# Designing a minibinder against a Clostridium Sua5 family protein

The target is the Sua5 family C-terminal domain-containing protein from Clostridium sp.

Target sequence: QDKQLRPNAPGMKYIHYAPNASLKIIKGDLNKTIEKINEMVQNYIDAEKKVGIIATDETINNYKKGEVVSIGSRKDLNTIAHNLFYVLRTFDEKNVDLILSEAFEEKDMGVAIMNRLKKSAGYDIINLD

Starting minibinder: SEEEEAIEVLEEAIEMLQSGKASAEEIKEKIEKLKKAIKIVKEKGINKNLLEDLKDTLIMFTFILKSMQ

In silico complex, binder last:
């Protein structure tokens, strides 16, 4: 029944924190990002898929469809760092088919935040620029 | 094992991060544990993904501590 190996050596067991659903990062100008995410959400809903959205306090109201969760404020990346792993786990409970995420500036704390997000996405990034 | 201990340190750090309630003293203590775990994992060369996760988590804690001072 168990198709996966049980841990039997150091280094084989550790798995990144990642949601069950596929995660895609939409990177670019924020307004273009919001527009692209809204377009993709509608396409997936039309295909009867349940879509999660990782947004921020500043952008959450720009998304009227999908399961939208704020990860914190772009004005205070500490809030995003605090919520990062919780938000990723939240979508497991919502049983979404895929997750679309905004991206963050890769400066200071943002480097670590984006590193974690990219690993969770398997480096599936759509660059708009 | 040393890898299992480092994973436990990482998991504790992530849980502390998610709580949003840790004191500066608790954050300083976890930073030191993260540094120790990084040294051990790096010396043993046993799990690059774990090493990267520990380093990223250390960076997050370092900036959070800075914001509290």
């Amino acid at each position: 029944q168990d198709k996966q190996l049980r841990p039997n050596a150091p280094g084989m067991k550790y798995i990144h924190y990642a949601p069950n659903a596929s995660l895609k990062i939409i990177k670019g100008d924020l307004n273009k990002t919001i527009e692209k995410i809204n377009e993709m959400v509608q396409n997936y809903i039309d295909a009867e898929k349940k879509v999660g959205i990782i947004a921020t306090d500043e952008t959450i109201n720009n998304y009227k469809k999908g399961e939208v969760v704020s990860i914190g404020s772009r004005k205070d990346l500490n809030t995003i760092a605090h919520n990062l792993f919780y938000v990723l786990r939240t979508f497991d409970e919502k049983n979404v088919d895929l997750i679309l995420s905004e991206a963050f500036e890769e400066k200071d704390m943002g480097v670590a935040i984006m590193n974690r997000l990219k690993k969770s996405a398997g480096y599936d990034i759509i660059n708009l620029d | 094992s040393e890898e299992e201990e480092a994973i436990e340190v990482l998991e504790e750090a992530i849980e502390m991060l998610q709580s949003g309630k840790a004191s500066a003293e608790e954050i300083k203590e976890k930073i030191e544990k993260l540094k120790k775990a990084i040294k051990i994992v790096k010396e043993k060369g046993i799990n690059k993904n774990l090493l990267e996760d520990l380093k990223d988590t250390l960076i997050m804690f370092t900036f959070i501590l800075k914001s509290m001072q």

All structures and outcomes here are computed predictions, untested by experiment.

## The first helix and the loop after it

What happens with glutamate in place of the binder's Gln18 and aspartate in place of its Asn47?

The pair is predicted to strengthen binding. Glu18, on the first helix, gives up glutamine's packing against target Phe85, but keeps the hydrogen bond to the backbone of target Tyr86 and adds a salt bridge to target Arg89. Loop residue 47 loses only a glancing contact. The new charge pair is a plausible cause, although neither mutation is tested alone. Both enter the parent sequence, the best design so far, on which each step builds.

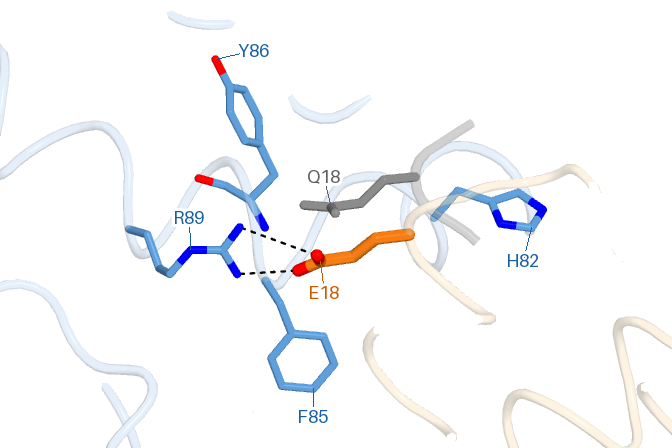
Glutamate in place of Gln18 near target Phe85, Tyr86 and Arg89, with the old side chain gray, the new one orange and target residues blue. Each close-up shows one of several predicted models, with close polar atoms joined by dashes; the text goes by what most predictions agree on, which may be fewer bonds.

How does the binder fare with lysine in place of Glu18 and asparagine in place of Lys21?

Predicted affinity is lower, so the parent sequence stands. Lys18 lies against target Phe85 and Tyr86, but both the hydrogen bond and the salt bridge are gone. A positive side chain is probably a poor neighbor for target Arg89. Loop residue 21 makes no lasting contact in either form.

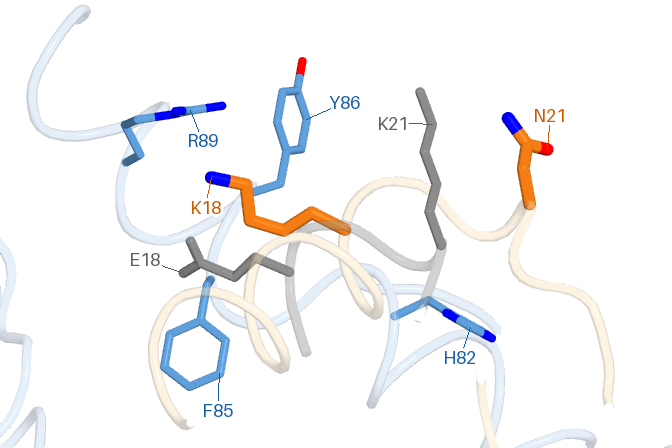
Lysine in place of Glu18 and asparagine in place of Lys21, with target Phe85, Tyr86 and Arg89.

What about phenylalanine in place of Ile14, threonine in place of Leu17 and tryptophan in place of Gly20?

This step is predicted to weaken binding greatly and is dropped. Binder Phe14 keeps target Phe85 but loses target Tyr17, while the smaller, polar Thr17 only grazes target Ala81, His82 and Phe85, where leucine packs. In the loop, Trp20 gains contacts with target His82 and Asn83, which apparently cannot make up for looser packing along the helix.

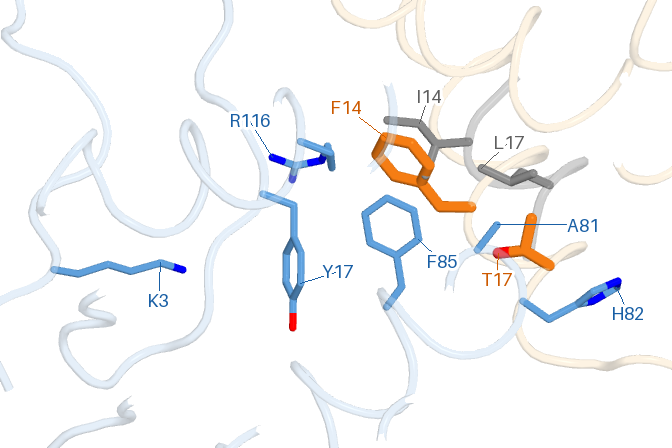
Phenylalanine in place of Ile14 and threonine in place of Leu17, with target Tyr17, Ala81, His82 and Phe85.

Early in the same helix, what comes of valine in place of Glu4 and tyrosine in place of Glu8?

The change is computed to be unfavorable and is not kept. Binder residue 4 loses a faint contact with target Gly11, while Tyr8 newly rests against target Pro10. These contacts do not explain the decline.

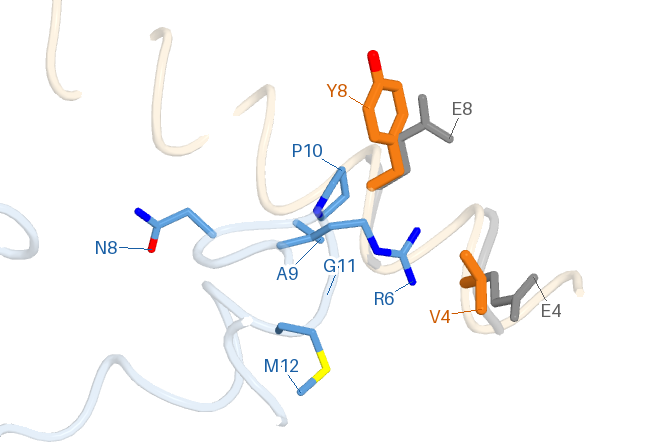
Tyrosine in place of Glu8 and valine in place of Glu4, beside target Pro10 and Gly11.

What follows from valine in place of Ile7, methionine in place of Ile14 and tyrosine in place of Glu18?

Together they are predicted to impair binding, and none is retained. The binder shifts position, with Val7 losing the packing against target Met12 and Tyr14, and Met14 losing that against target Tyr17 and Phe85. Tyr18 finds aromatic partners in target Tyr14 and Phe85, but cannot form glutamate's salt bridge.

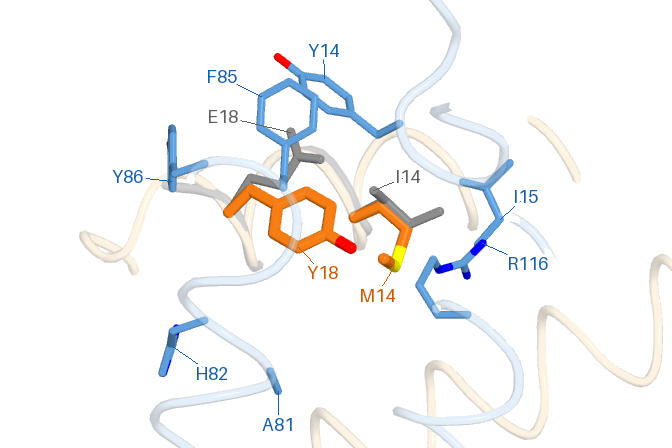
Tyrosine in place of Glu18 and methionine in place of Ile14 near target Tyr14 and Phe85, with the old binder laid onto the new pose.

## The third helix and its neighbors on the first

How does the third helix respond to lysine in place of Met60, histidine in place of Phe63 and glutamate in place of Ser67?

Predicted affinity is far lower, and the variant, which cannot be placed reliably on the target, is discarded. In the parent sequence, Met60 nestles among target Ala81, Leu84, Phe85, Met109, Ala112 and Ile113. Phe63 covers target Asp108 and Met109, and Ser67 hydrogen-bonds to target Asn78. Burying lysine's charge in that nonpolar patch is probably costly, though the other mutations may contribute.

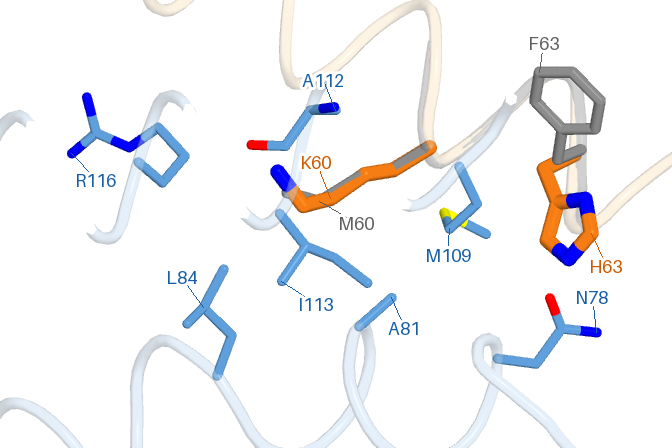
Lysine in place of Met60 and histidine in place of Phe63, laid onto the earlier pose near target Ala81, Met109 and Ile113.

What is the effect of methionine in place of Ile14 with glutamate in place of Asp53?

The pair is predicted to weaken binding and is set aside. Binder Glu53 keeps the salt bridges to target Arg116 and Lys119, but loses aspartate's hydrogen bond and packing with target Tyr14. Met14 exchanges target Tyr17 for Tyr14, and the binder moves. Conserving a charge does not necessarily conserve the surrounding geometry.

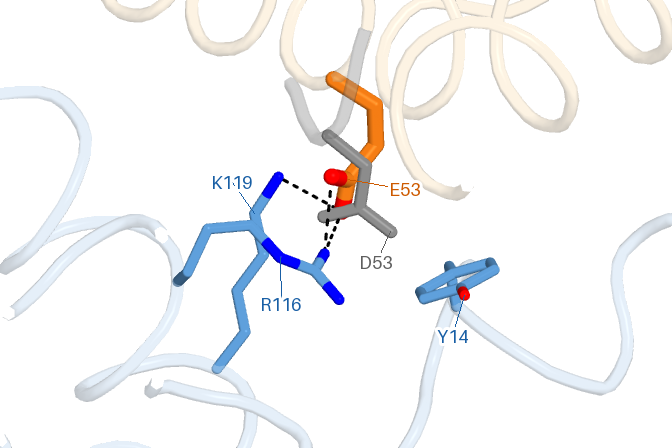
Glutamate in place of Asp53, with target Tyr14, Arg116 and Lys119.

What happens with proline in place of Gly20, methionine in place of Asp53 and methionine in place of Thr57?

This step is computed to be favorable, and all three mutations join the parent sequence. Binder Met53 trades aspartate's polar bonds for packing against target Phe85 and Arg116. Met57 also reaches that phenylalanine, whereas threonine has no stable partner. Loop residue 20 still only brushes target His82. Extra nonpolar burial may offset the lost salt bridges, and proline may stiffen the loop, but their shares cannot be separated.

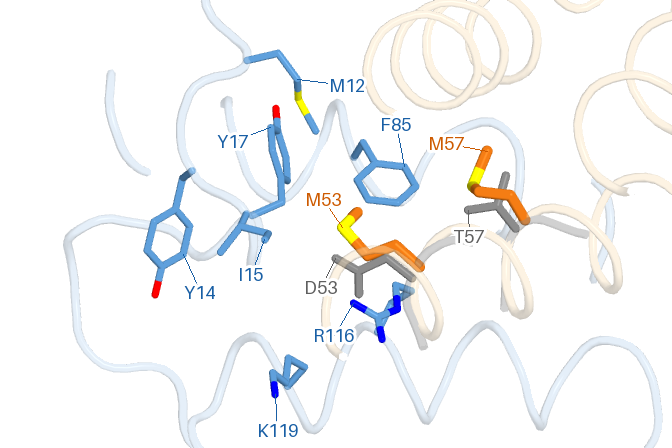
Methionine in place of both Asp53 and Thr57, with target Tyr14, Phe85, Arg116 and Lys119.

Back on the first helix, what do leucine in place of Glu11 and proline in place of Glu18 do?

They are predicted to impair binding severely and are left behind. Binder residue 11 has no regular partner before or after. Pro18 loses the bonds to target Tyr86 and Arg89 and merely skims target His82. Lacking a backbone amide hydrogen, proline may also distort the helix.

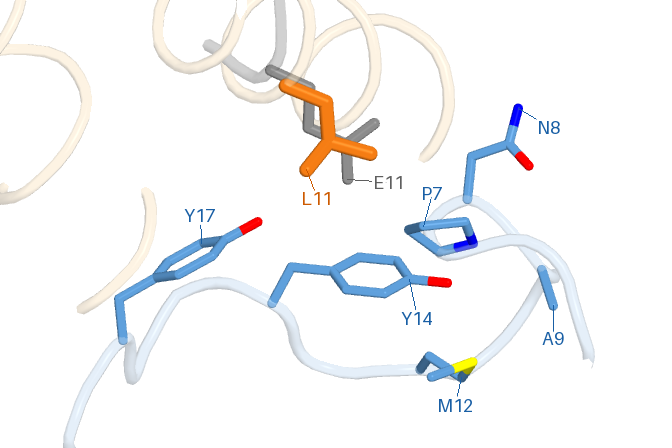
Leucine in place of Glu11, with target Asn8, Met12, Tyr14 and Tyr17.

What results from aspartate in place of Leu10 and aspartate in place of Met53?

Predicted affinity is higher, and this becomes the parent sequence. The binder settles into a shifted position. Asp10 forms a salt bridge with target Arg116, where the preceding leucine has no lasting contact. The restored Asp53 gives up target Phe85, but pairs with target Arg116 and Lys119 and hydrogen-bonds to target Tyr14 and His16. Since Met57 still covers Phe85, the design may benefit from having nonpolar packing and charge pairing together.

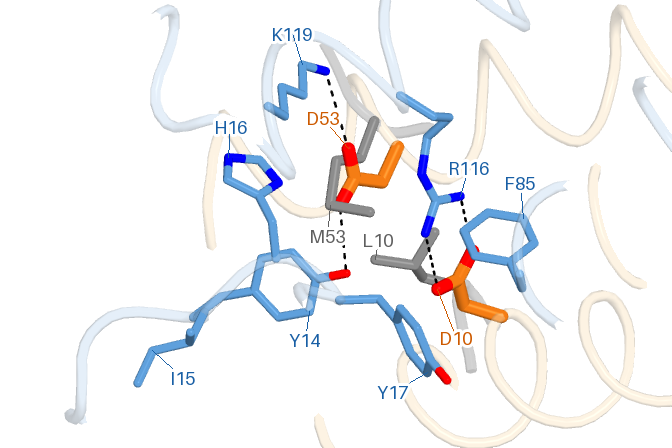
Aspartate in place of both Met53 and Leu10, with target Tyr14, His16, Arg116 and Lys119.

## Around target His82 and Phe85

How does the binder take valine in place of Leu17 and leucine in place of Ile27?

The result is computed to be strongly unfavorable, leaving the parent sequence unchanged. Val17 preserves the contact with target Phe85 and the backbone hydrogen bond to target His82, and adds target Ala81. Nearby, however, binder Ile14 loses target Tyr17 and Glu18 stops packing against target Tyr86. Residue 27, on the second helix, stays out of the interface.

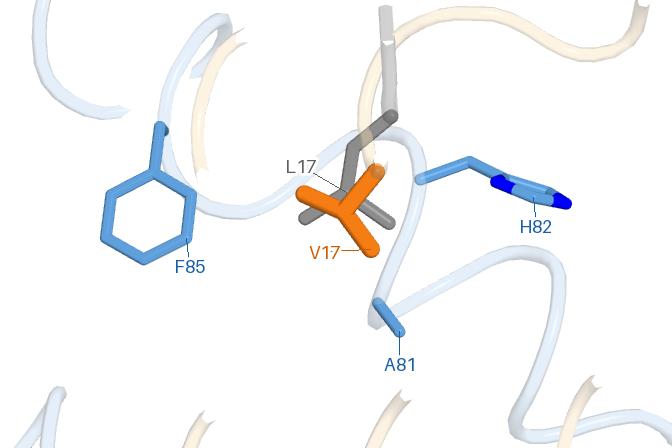
Valine in place of Leu17, with target Ala81, His82 and Phe85.

What if valine in place of Leu17 comes instead with leucine in place of Ile64?

Predicted affinity again falls sharply, and the pair is dropped. Val17 makes the same contacts as in the previous step, while binder residue 64 moves from target His82 to target Asn78 and Met109. Packing between Glu18 and target Tyr86 is again lost.

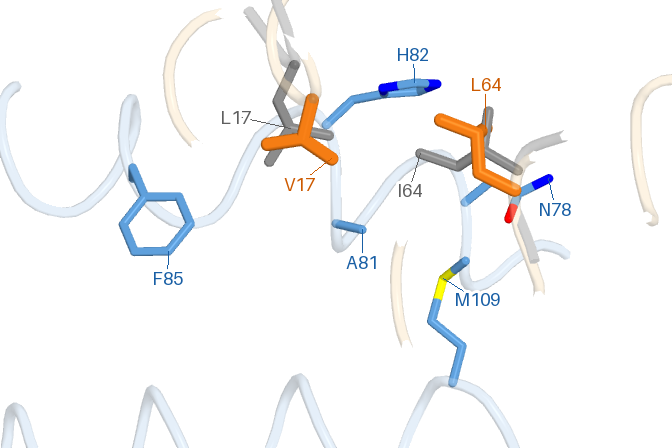
Valine in place of Leu17 and leucine in place of Ile64, with target Asn78, His82, Phe85 and Met109.

And what of valine in place of Leu17, lysine in place of Glu29 and leucine in place of Ile64?

This combination is also predicted to weaken binding greatly and is not kept. Here Leu64 stays against target His82, and binder residue 29 lies outside the interface. Val17 is common to all three variants, making it the likeliest cause, though it is never tested alone. Shorter than leucine and less suited to a helix, valine may unsettle its neighbors' packing.

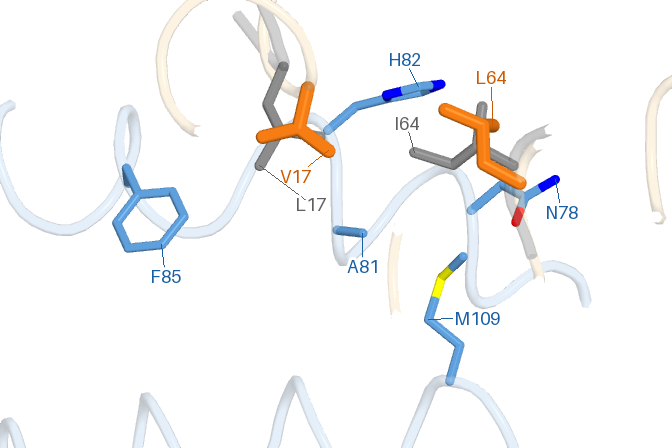
Valine in place of Leu17 and leucine in place of Ile64, beside target Ala81, His82 and Phe85.

What comes of leucine in place of Glu18, tryptophan in place of Asp53 and tyrosine in place of Met57?

Predicted affinity is much lower, with no dependable bound arrangement, so the parent sequence stays. The mutations remove acids that pair with target Arg89, Arg116 and Lys119, along with the flexible methionine against target Phe85. Lost charge pairing and crowding by two large rings are both plausible reasons.

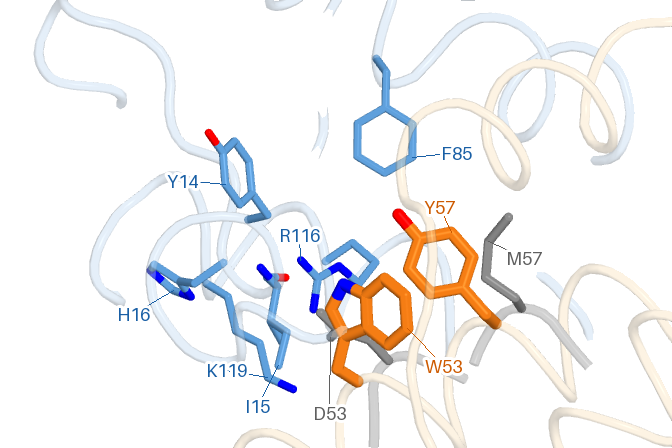
Tryptophan in place of Asp53 and tyrosine in place of Met57, with target Tyr14, Phe85, Arg116 and Lys119.

## Around target Lys119 and the interface rim

What happens on the third helix with tyrosine in place of Leu50 and aspartate in place of Glu52?

The step is predicted to impair binding and is rejected. Binder Tyr50 keeps target Tyr14 and adds target Met12, but Asp52 loses the salt bridge to target Lys119, probably because it is shorter. Binder Ile7 and Met57 also lose their respective contacts with target Asn8 and Arg116.

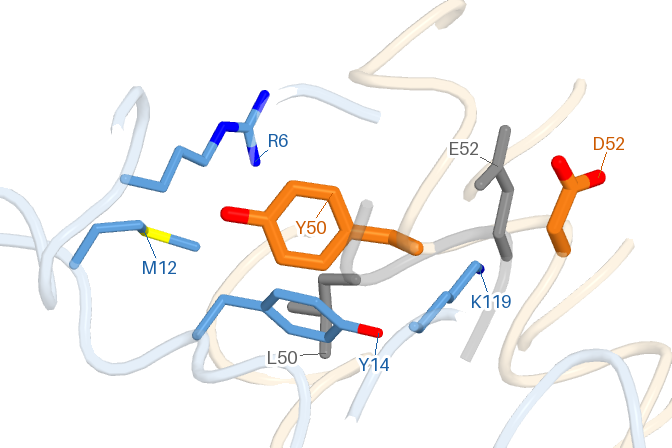
Tyrosine in place of Leu50 and aspartate in place of Glu52, with target Met12, Tyr14 and Lys119.

How about asparagine in place of Lys21 and glutamine in place of Lys55?

These mutations are computed to be unfavorable, and both lysines stay. Neither binder position consistently touches the target, before or after. Binder Asp56 loses its salt bridge to target Lys119, so the effect may be indirect, but the contacts do not show how.

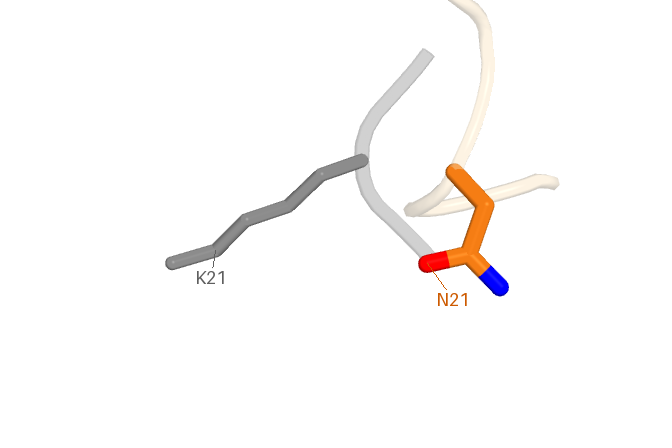
Asparagine in place of Lys21, with no target residue close enough to draw.

What is the effect of valine in place of Ile7, tyrosine in place of Leu17 and glutamate in place of Asp56?

The set is predicted to impair binding heavily and is discarded, its position on the target too uncertain to interpret. In the parent sequence, Ile7 meets target Asn8 and Tyr14, Leu17 meets target Phe85, and Asp56 bonds to target Asn115 and Lys119. Resizing all three side chains may spoil several close fits at once.

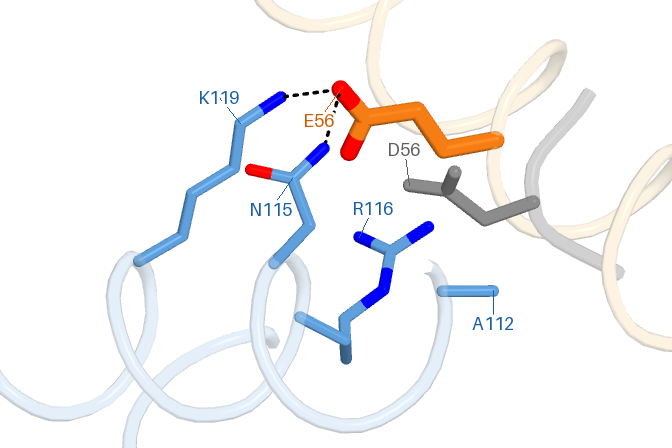
Glutamate in place of Asp56, with target Ala112, Asn115, Arg116 and Lys119.

What do valine in place of Met16 and glutamine in place of Lys48 do?

Predicted affinity is essentially unchanged, and the parent sequence is retained. Neither binder position has a persistent target partner in either form, which fits the neutral result.

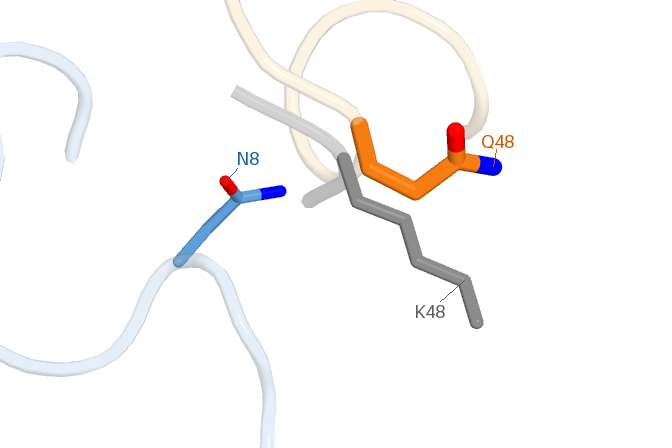
Glutamine in place of Lys48, with target Asn8.

## The interface as a whole

The best design overall comes from the step that introduces Asp10 and restores Asp53, and its predicted affinity is far higher than that of the starting binder. It carries Asp10, Glu18, Pro20, Asp47 and Met57 as its mutations, and its interface is modelled with confidence.

Final minibinder: SEEEEAIEVDEEAIEMLESPKASAEEIKEKIEKLKKAIKIVKEKGIDKNLLEDLKDMLIMFTFILKSMQ

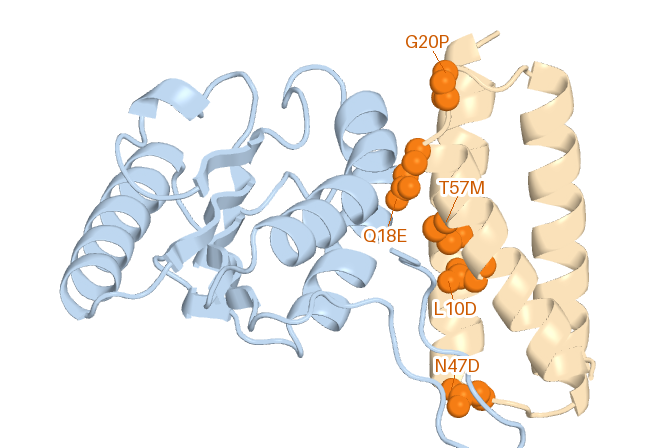
The final complex, with the target pale blue, the binder pale orange and side chains that differ from the start as orange spheres.

The predictions favor a nonpolar center, with binder Ile14, Leu17 and Met57 around target Phe85, Met60 against target Ala81, Ala112 and Ile113, and Phe63 over target Met109. To one side, binder Ile7 and Leu50 supply aliphatic packing against target Tyr14.

Around that center, they favor acids facing the target's basic residues: Glu18 for target Arg89, Asp10 and Asp53 for target Arg116, and Glu52, Asp53 and Asp56 for target Lys119. Binder position 53 also accepts methionine in the company of Pro20 and Met57, although the best design uses aspartate.

The predictions disfavor designs that replace the binder's Leu17 or Ile14, remove its acid at 18, put a charge at 60, bring large rings to 53 and 57, or change the length of the acids at 52, 53 and 56. Because the mutations come in groups, each of these preferences is an inference from combinations.